Researcher: The target is a MIR domain-containing protein from Glomeraceae.

Target sequence: MTNPITNHFDYISNEFYKRMKNVNSINELAKEFEDIVLEESNLIRKESIVALKHIATGKYLSSISNLRYTTGSKSQLVFVGSSEPDPNSLWKISFGSELATYTDTFITLQHVKTNNMFLGINHGYINDYGYYGFCYSKSPSNNHTEVSCDNSNDYRNGYWLNNWKFNYSKVVDHQGYLKSNDIVNLSITKCNINDGRFQDNQVEFLRSHDIQFAIGNDTFQEVVCHDERLGGNDEWCIELIHEVKIF

Starting minibinder sequence: ENLEDLTEEELKKKLPEKAKEIFEKHLSKGGSEKEKEELLEKGFEEALELSKEYRRIIFRQYR

The two are predicted to dock like this:
Amino acid sequence: MTNPITNHFDYISNEFYKRMKNVNSINELAKEFEDIVLEESNLIRKESIVALKHIATGKYLSSISNLRYTTGSKSQLVFVGSSEPDPNSLWKISFGSELATYTDTFITLQHVKTNNMFLGINHGYINDYGYYGFCYSKSPSNNHTEVSCDNSNDYRNGYWLNNWKFNYSKVVDHQGYLKSNDIVNLSITKCNINDGRFQDNQVEFLRSHDIQFAIGNDTFQEVVCHDERLGGNDEWCIELIHEVKIF
Amino acid sequence: ENLEDLTEEELKKKLPEKAKEIFEKHLSKGGSEKEKEELLEKGFEEALELSKEYRRIIFRQYR
């Protein structure tokens, strides 16, 4: 048996029969049908093109081909750019199933303009004063974990982490499928080593804030990962880009 | 019907109205609860075909 939801009409059919058991009027029936069709039209399927709007500023998560941090890993920068999506703010979202669930789906975010580059965190192995562990690059402000766009295929032994989880920002333990215009927190799990042993993983969240950094004559608003208290700067609206053929 | 002239917002508003009409049409044909379930399936299939047409029109407007 292949994927049980292989197209948009399988979703509508499956949800219709689940919900119709509990409706008792034609008005309820028409409302549930309307809701299901709207939900399906907004489903984010694997390999969809999306944009990520930073809610607090209205600016879109972006990267630029061949433009690199001068600090940290010196990998391709990630920032929030314009208040409108543009080619540098487009990401291809990937995951194993046809639809992504809020409970267990890991996603990758591939930068469309640079192709084989993925949103993630850069780290290396370090042996400092006899300690062996992962060393995670610091953001340009040196306050948080650097987020960059890099090639996952070059980090075969754990130098690059690009698997993200998403949670609905307003509801703990939200269930269902990821949809366009959902407001989410995006998290990544750092792999920590202490004294040559893996420790419990530390979860960090994608964030932007009112801190700028410079590369040459240009300034950019910083994007980082952090383990501090969640707030408005950790909220991202994922937007499905409907005109896939323009790519 | 001039669906091609409607905006995405107008089509989304019109779809539930049309779906209600479709369900009413099919459910009016039966009387028992079992017959109504079968008619709901037929109504759903027709409403689903309508939603495909609305989606096709909306995608044209995005080009």
């Amino acid at each position: 048996m292949t994927n049980p939801i292989t197209n948009h009409f399988d979703y509508i059919s499956n949800e219709f029969y689940k919900r119709m058991k509990n409706v008792n009027s034609i008005n309820e029936l028409a409302k549930e049908f309307e809701d299901i069709v709207l939900e399906e039209s907004n489903l984010i399927r694997k390999e969809s093109i999306v944009a990520l709007k930073h809610i607090a500023t209205g600016k879109y998560l972006s990267s630029i081909s061949n433009l690199r941090y001068t600090t940290g890993s010196k990998s391709q920068l990630v920032f929030v750019g314009s208040s409108e999506p543009d080619p540098n703010s487009l990401w291809k979202i990937s995951f194993g199933s046809e639809l992504a669930t809020y409970t267990d789906t890991f996603i990758t975010l591939q930068h469309v303009k640079t192709n084989n580059m993925f949103l993630g965190i850069n780290h290396g192995y370090i042996n400092d004063y006899g300690y062996y562990g992962f060393c995670y690059s610091k953001s340009p402000s040196n306050n948080h974990t650097e987020v960059s766009c890099d090639n996952s295929n070059d980090y075969r032994n754990g130098y690059w982490l690009n698997n993200w989880k998403f949670n609905y920002s307003k509801v703990v333990d939200h269930q269902g499928y990821l949809k366009s215009n959902d407001i989410v927190n995006l998290s990544i799990t750092k792999c920590n080593i202490n004294d040559g042993r893996f420790q419990d993983n530390q979860v960090e969240f994608l964030r932007s804030h009112d801190i700028q950094f410079a590369i040459g004559n240009d300034t950019f608003q910083e994007v980082v990962c952090h383990d501090e208290r969640l707030g408005g700067n950790d909220e991202w609206c994922i937007e499905l880009i409907h005109e896939v053929k323009i790519f | 019907e001039n669906l091609e002239d409607l905006t995405e917002e107008e089509l989304k508003k019109k779809l539930p109205e049309k779906a209600k009409e479709i369900f009413e049409k099919h459910l009016s044909k039966g009387g028992s609860e079992k017959e109504k379930e079968e008619l709901l399936e037929k109504g759903f299939e027709e409403a689903l075909e309508l939603s495909k047409e609305y989606r096709r029109i909306i995608f044209r407007q995005y080009r």

All structures and binding outcomes here are computed predictions rather than measurements.

What does the binder swap F59K do?

Modeller: The modelled interface is essentially unchanged. Lysine replaces an aromatic ring in helix 2, but neither version has a reliable placement on the target. The starting sequence remains the template, the best design so far.

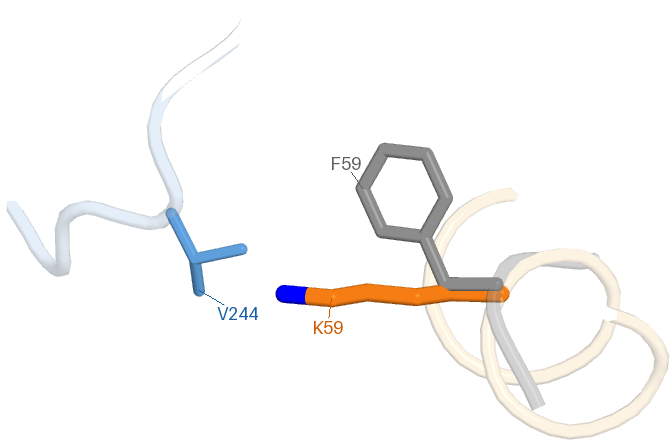
F59K near target V244, with the old binder overlaid on the new pose, the old side chain gray, the new one orange and the target blue. The close-ups each come from a single predicted structure, whose polar contacts are dashed; the text goes by what most predictions agree on, which may be fewer bonds.

Researcher: What about L40F/L48E?

Modeller: The modelled interface deteriorates. Two helix 2 leucines become an aromatic residue and an acid. With the docking uncertain and the swaps made together, neither can be singled out.

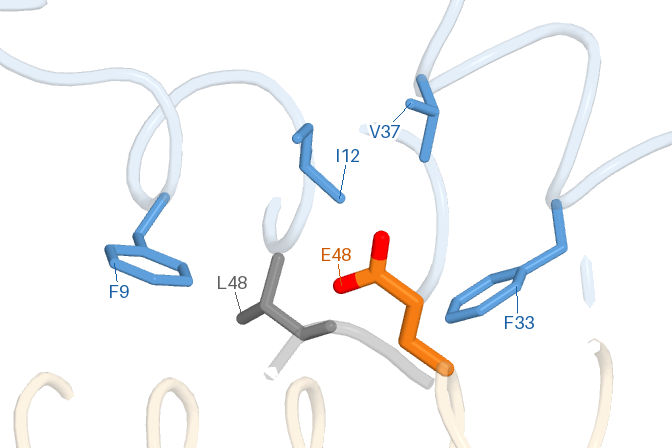
L48E with target F9, I12, F33 and V37.

Researcher: And L15V, in helix 1?

Modeller: It is predicted to diminish binding. Valine is shorter and less suited to helices than leucine, which may matter, but there are no dependable contacts to consult.

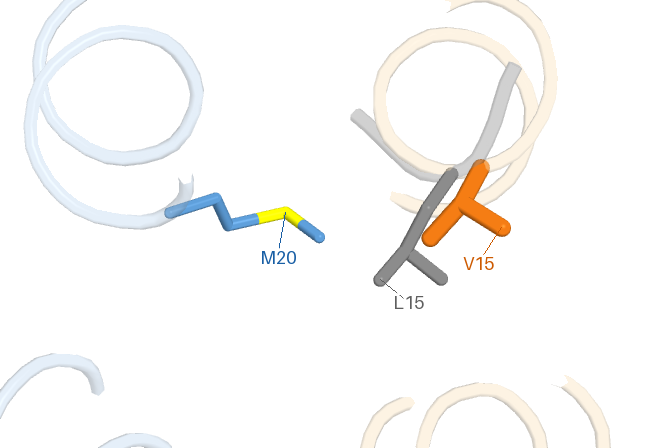
L15V with target M20, the old binder overlaid on the new pose.

Researcher: How does R55V fare?

Modeller: The modelled interface deteriorates. Helix 2 trades a long, positive side chain for a small hydrophobic one, though the placement is too uncertain to explain the loss.

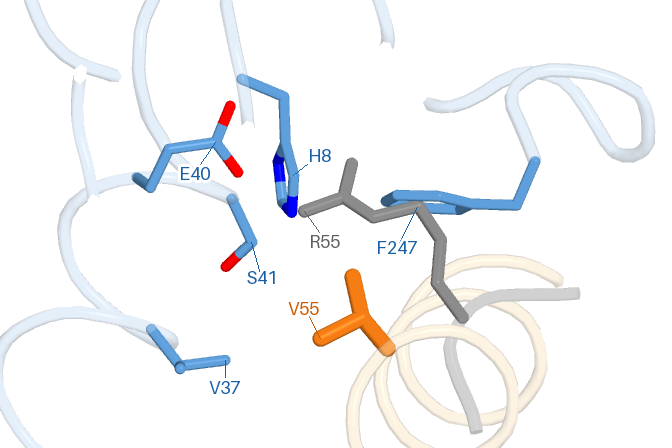
R55V with target V37, E40 and S41.

Researcher: What happens with E24L/L27A?

Modeller: The pair is predicted to diminish binding. It removes a charge and trims a leucine in helix 1. The binder still has no clear position, so the cause stays open.

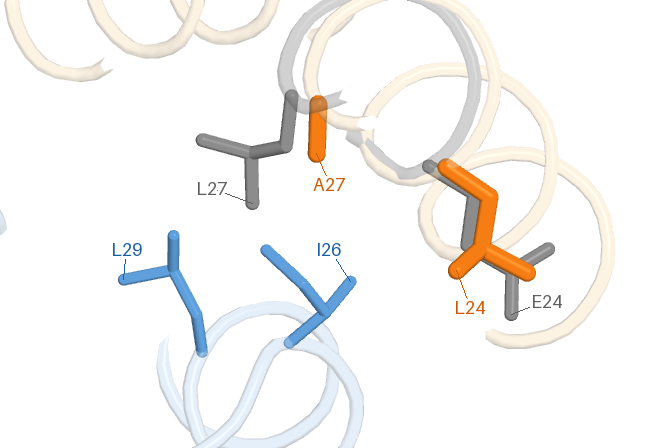
E24L/L27A with target I26 and L29.

Researcher: And F44Y?

Modeller: Predicted binding diminishes. The helix 2 ring gains a hydroxyl, which can be costly to bury, but its surroundings are unresolved.

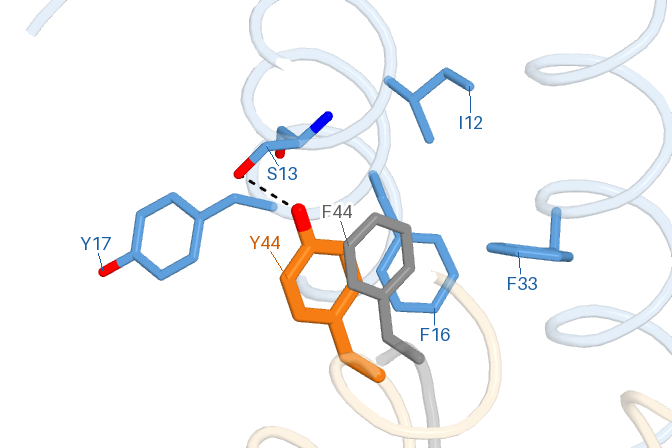
F44Y with target I12, S13, F16, Y17 and F33.

Researcher: What does R63K do?

Modeller: The modelled interface stays about level. The binder's terminal loop residue keeps its positive charge, the docking remains doubtful, and the swap is not kept.

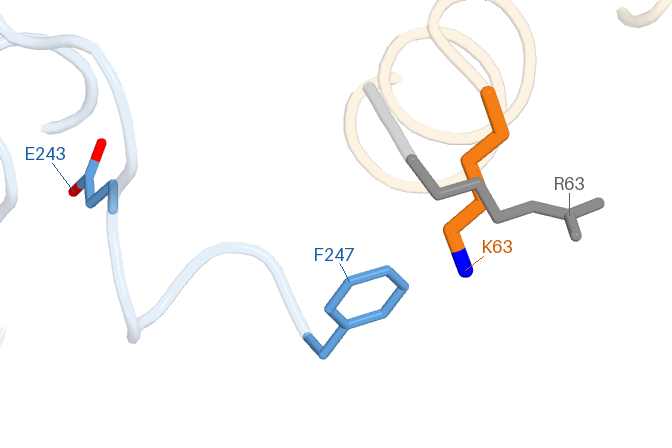
R63K with target E243 and F247.

Researcher: How about F23I?

Modeller: It is predicted to diminish binding. A smaller, branched side chain replaces a ring in helix 1, with no trustworthy contacts to show why that hurts.

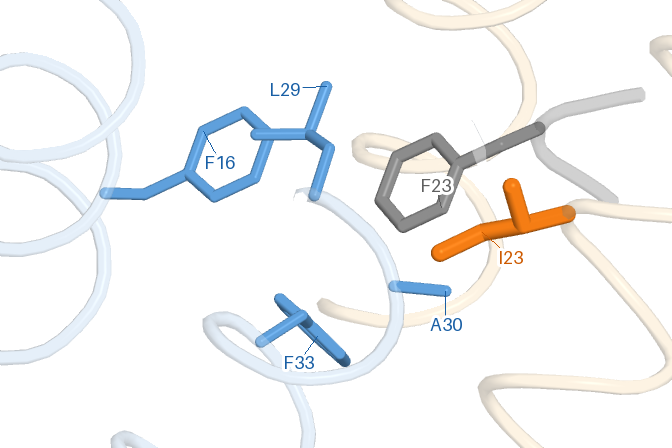
F23I with target F16, L29, A30 and F33.

Researcher: And F44S/R55N?

Modeller: The modelled interface deteriorates. Helix 2 gives up a ring and a positive charge for smaller polar groups. Their effects cannot be separated, and neither version docks convincingly. The template is still the starting sequence.

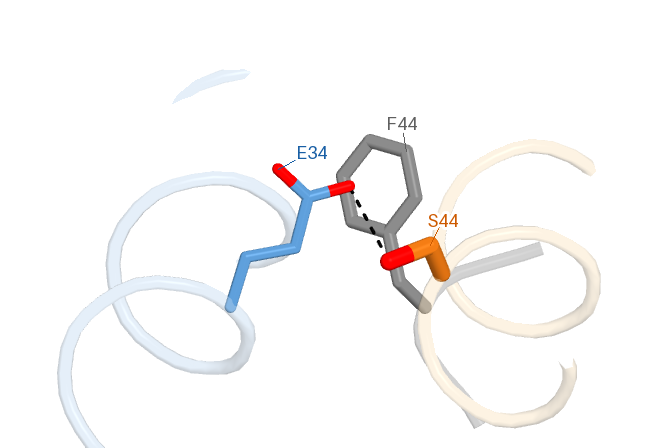
F44S with target E34, the old binder overlaid on the new pose.

Researcher: What comes of P16K?

Modeller: The modelled interface improves greatly. The previously unplaced binder now takes a well-defined position, with its K16 against target A30, K31 and E34. Removing proline probably steadies helix 1, while lysine's positive charge may suit the nearby target E34. This variant becomes the template.

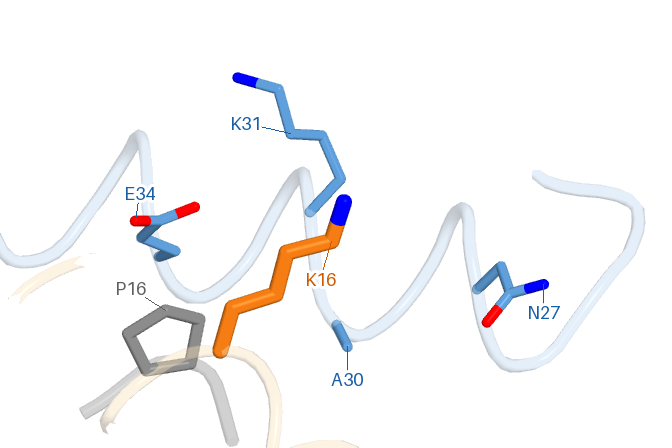
P16K with target N27, A30, K31 and E34.

Researcher: What about K20L/A47M on that template?

Modeller: Predicted binding diminishes sharply. In the template, binder K20 in helix 1 rests against target I26 and N27 and hydrogen-bonds to N27, while binder A47 in helix 2 meets target F33. The variant loses its defined placement. Leucine's side chain cannot form that hydrogen bond, and methionine may crowd the ring, but either swap could be responsible.

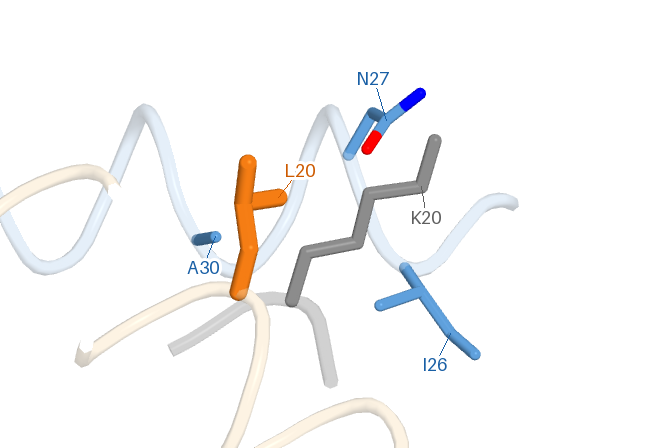
K20L with target I26, N27 and A30.

Researcher: And K16D?

Modeller: The modelled interface deteriorates severely. Lysine lies along target A30, K31 and E34, whereas aspartate leaves the binder without a reliable position. Simply avoiding proline is therefore not enough. Aspartate is short, is a poor helix former and may repel target E34.

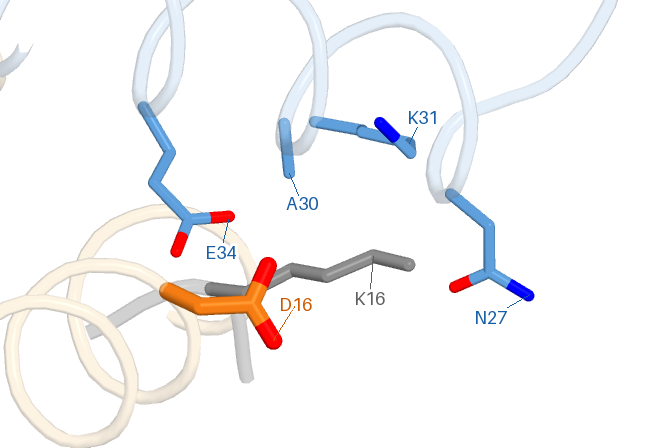
K16D with target N27, A30, K31 and E34.

Researcher: What does F59K do with P16K present?

Modeller: Here it is predicted to boost binding. Binder F59 lies against target L38, S41 and N42. Lysine keeps the S41 contact and forms a salt bridge with target E40, despite the like charge of target R45 nearby. Elsewhere, binder L15, F23 and R55 gain contacts with target V37, A30 and I12 respectively, while binder K20 loses its packing against N27.

This fairly polar patch seems to suit lysine. The same swap is neutral in the starting sequence, perhaps because a salt bridge helps only once the binder is seated. The template now carries P16K/F59K.

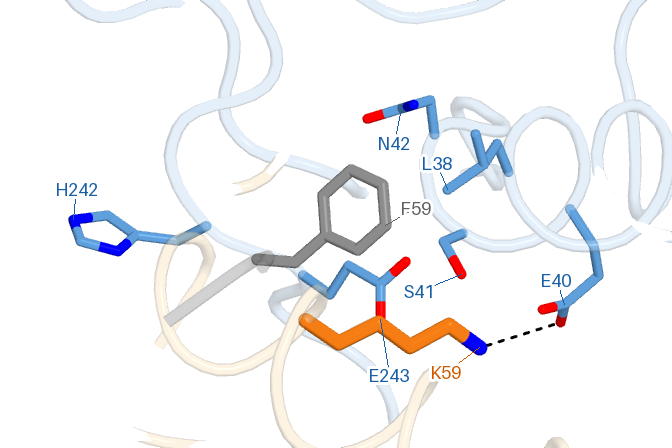
F59K with target L38, E40, S41 and N42.

Researcher: How does R63Q fare?

Modeller: The modelled interface deteriorates. Binder R63 makes a backbone hydrogen bond with target H242, which glutamine only grazes. Neighbouring binder Y62 also loses its contact with target L240 and its backbone hydrogen bond with E243, suggesting that the end of the binder loosens. The template stays.

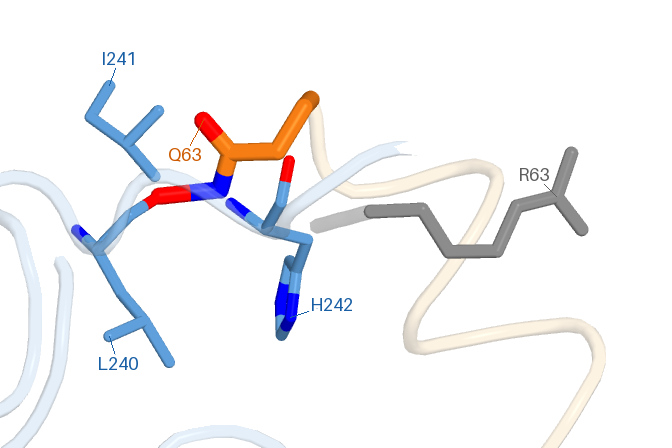
R63Q with target L240, I241 and H242, the old binder overlaid on the new pose.

Researcher: And K16R/R63Q?

Modeller: Together they are predicted to boost binding. Binder R16 keeps lysine's contacts with target A30, K31 and E34 and adds a salt bridge to E34. Binder Q63 gives up the backbone hydrogen bond and merely brushes target H242 and K245. Since R63Q alone is unfavorable on the same template, the gain probably comes from arginine, whose longer reach and broad charged tip suit a carboxylate. Both swaps enter the template.

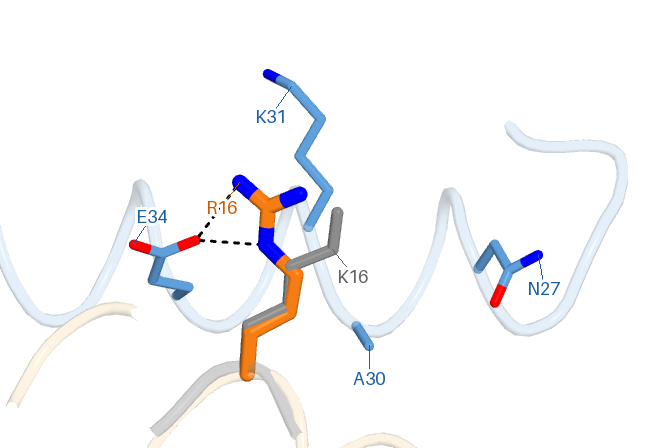
K16R with target N27, A30, K31 and E34.

Researcher: What about F23Y?

Modeller: The modelled interface deteriorates greatly. Binder F23 nestles among target F16, L29, A30 and F33, but with tyrosine the docking becomes uncertain. That hydrophobic patch probably offers neither room nor a partner for a hydroxyl. F23I also fares worse in the starting sequence, so the ring's shape may matter as well. The template keeps F23.

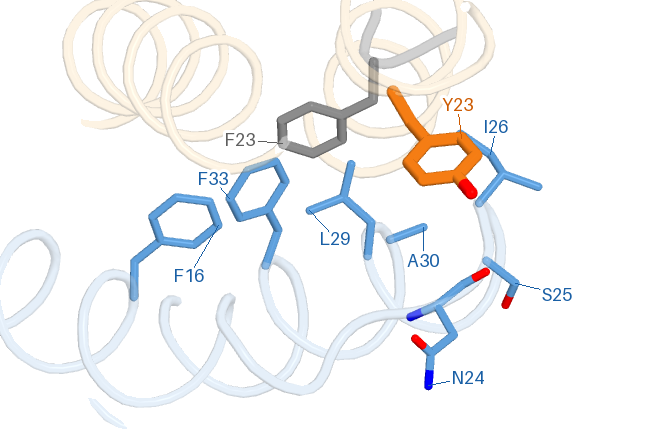
F23Y with target F16, L29, A30 and F33.

Researcher: And S51M/Y62M?

Modeller: This helix 2 pair is predicted to diminish binding substantially. Binder S51 touches target F33 and V37, and methionine additionally reaches I12. Binder Y62 hydrogen-bonds to target N42, leans on L240 and pairs backbones with E243, whereas M62 only skims target S41 and N42.

The binder also shifts: its I22 gains target F33, but its K12 loses L38 and its L15 loses E34 and V37. Bulk at position 51, the lost tyrosine contacts, or both could explain this. Neither swap is kept.

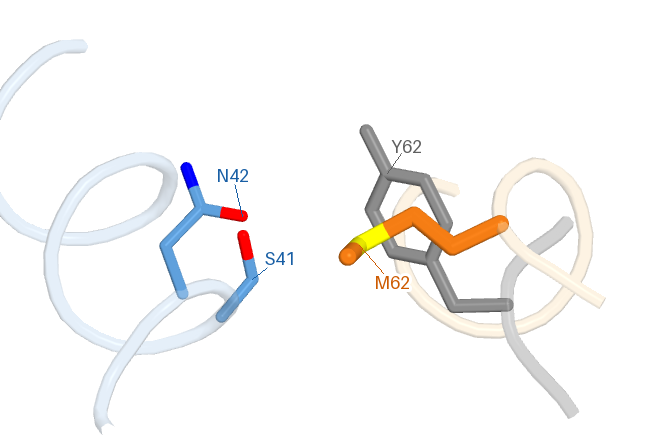
Y62M with target S41 and N42, the old binder overlaid on the new pose.

Researcher: Which design comes out best overall?

Modeller: The template carrying P16R/F59K/R63Q relative to the start. Its modelled interface is greatly improved and confidently placed.

Final sequence: ENLEDLTEEELKKKLREKAKEIFEKHLSKGGSEKEKEELLEKGFEEALELSKEYRRIIKRQYQ

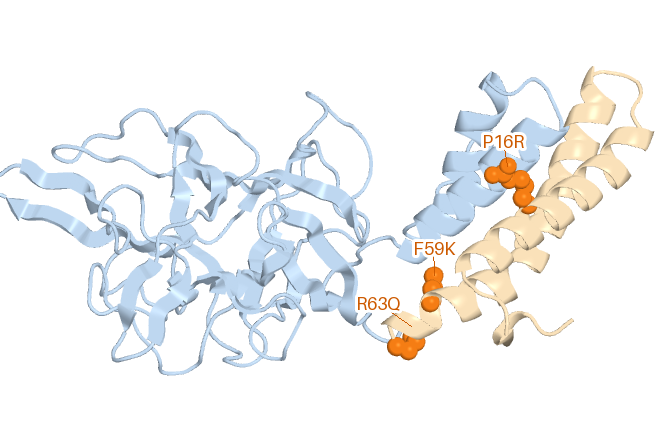
The final complex, with the target pale blue, the binder pale orange and the side chains changed by P16R/F59K/R63Q as orange spheres.

Researcher: What does this target want from a binder?

Modeller: The predictions favor two helices covering a hydrophobic face built around target I12, F16, L29, F33 and V37. Binder F23, L40 and F44 supply large nonpolar side chains, supported by L15 and L48. Small binder residues A19, A47 and S51 lie against target F33.

Around that core, they favor complementary polar groups. Binder position 16 does best with a long, positive, helix-friendly residue facing target E34, with arginine apparently ahead of lysine. Binder R55 and K59 pair with target E40, while binder K20 and Y62 hydrogen-bond to target N27 and N42 respectively.

They disfavor proline or aspartate at binder position 16, tyrosine at 23 or 44, and isoleucine at 23. Methionine at 47 or 51 is suspect, though each appears only alongside another swap. Glutamine at 63 is carried along with R16, but in the direct comparison the predictions favor arginine there.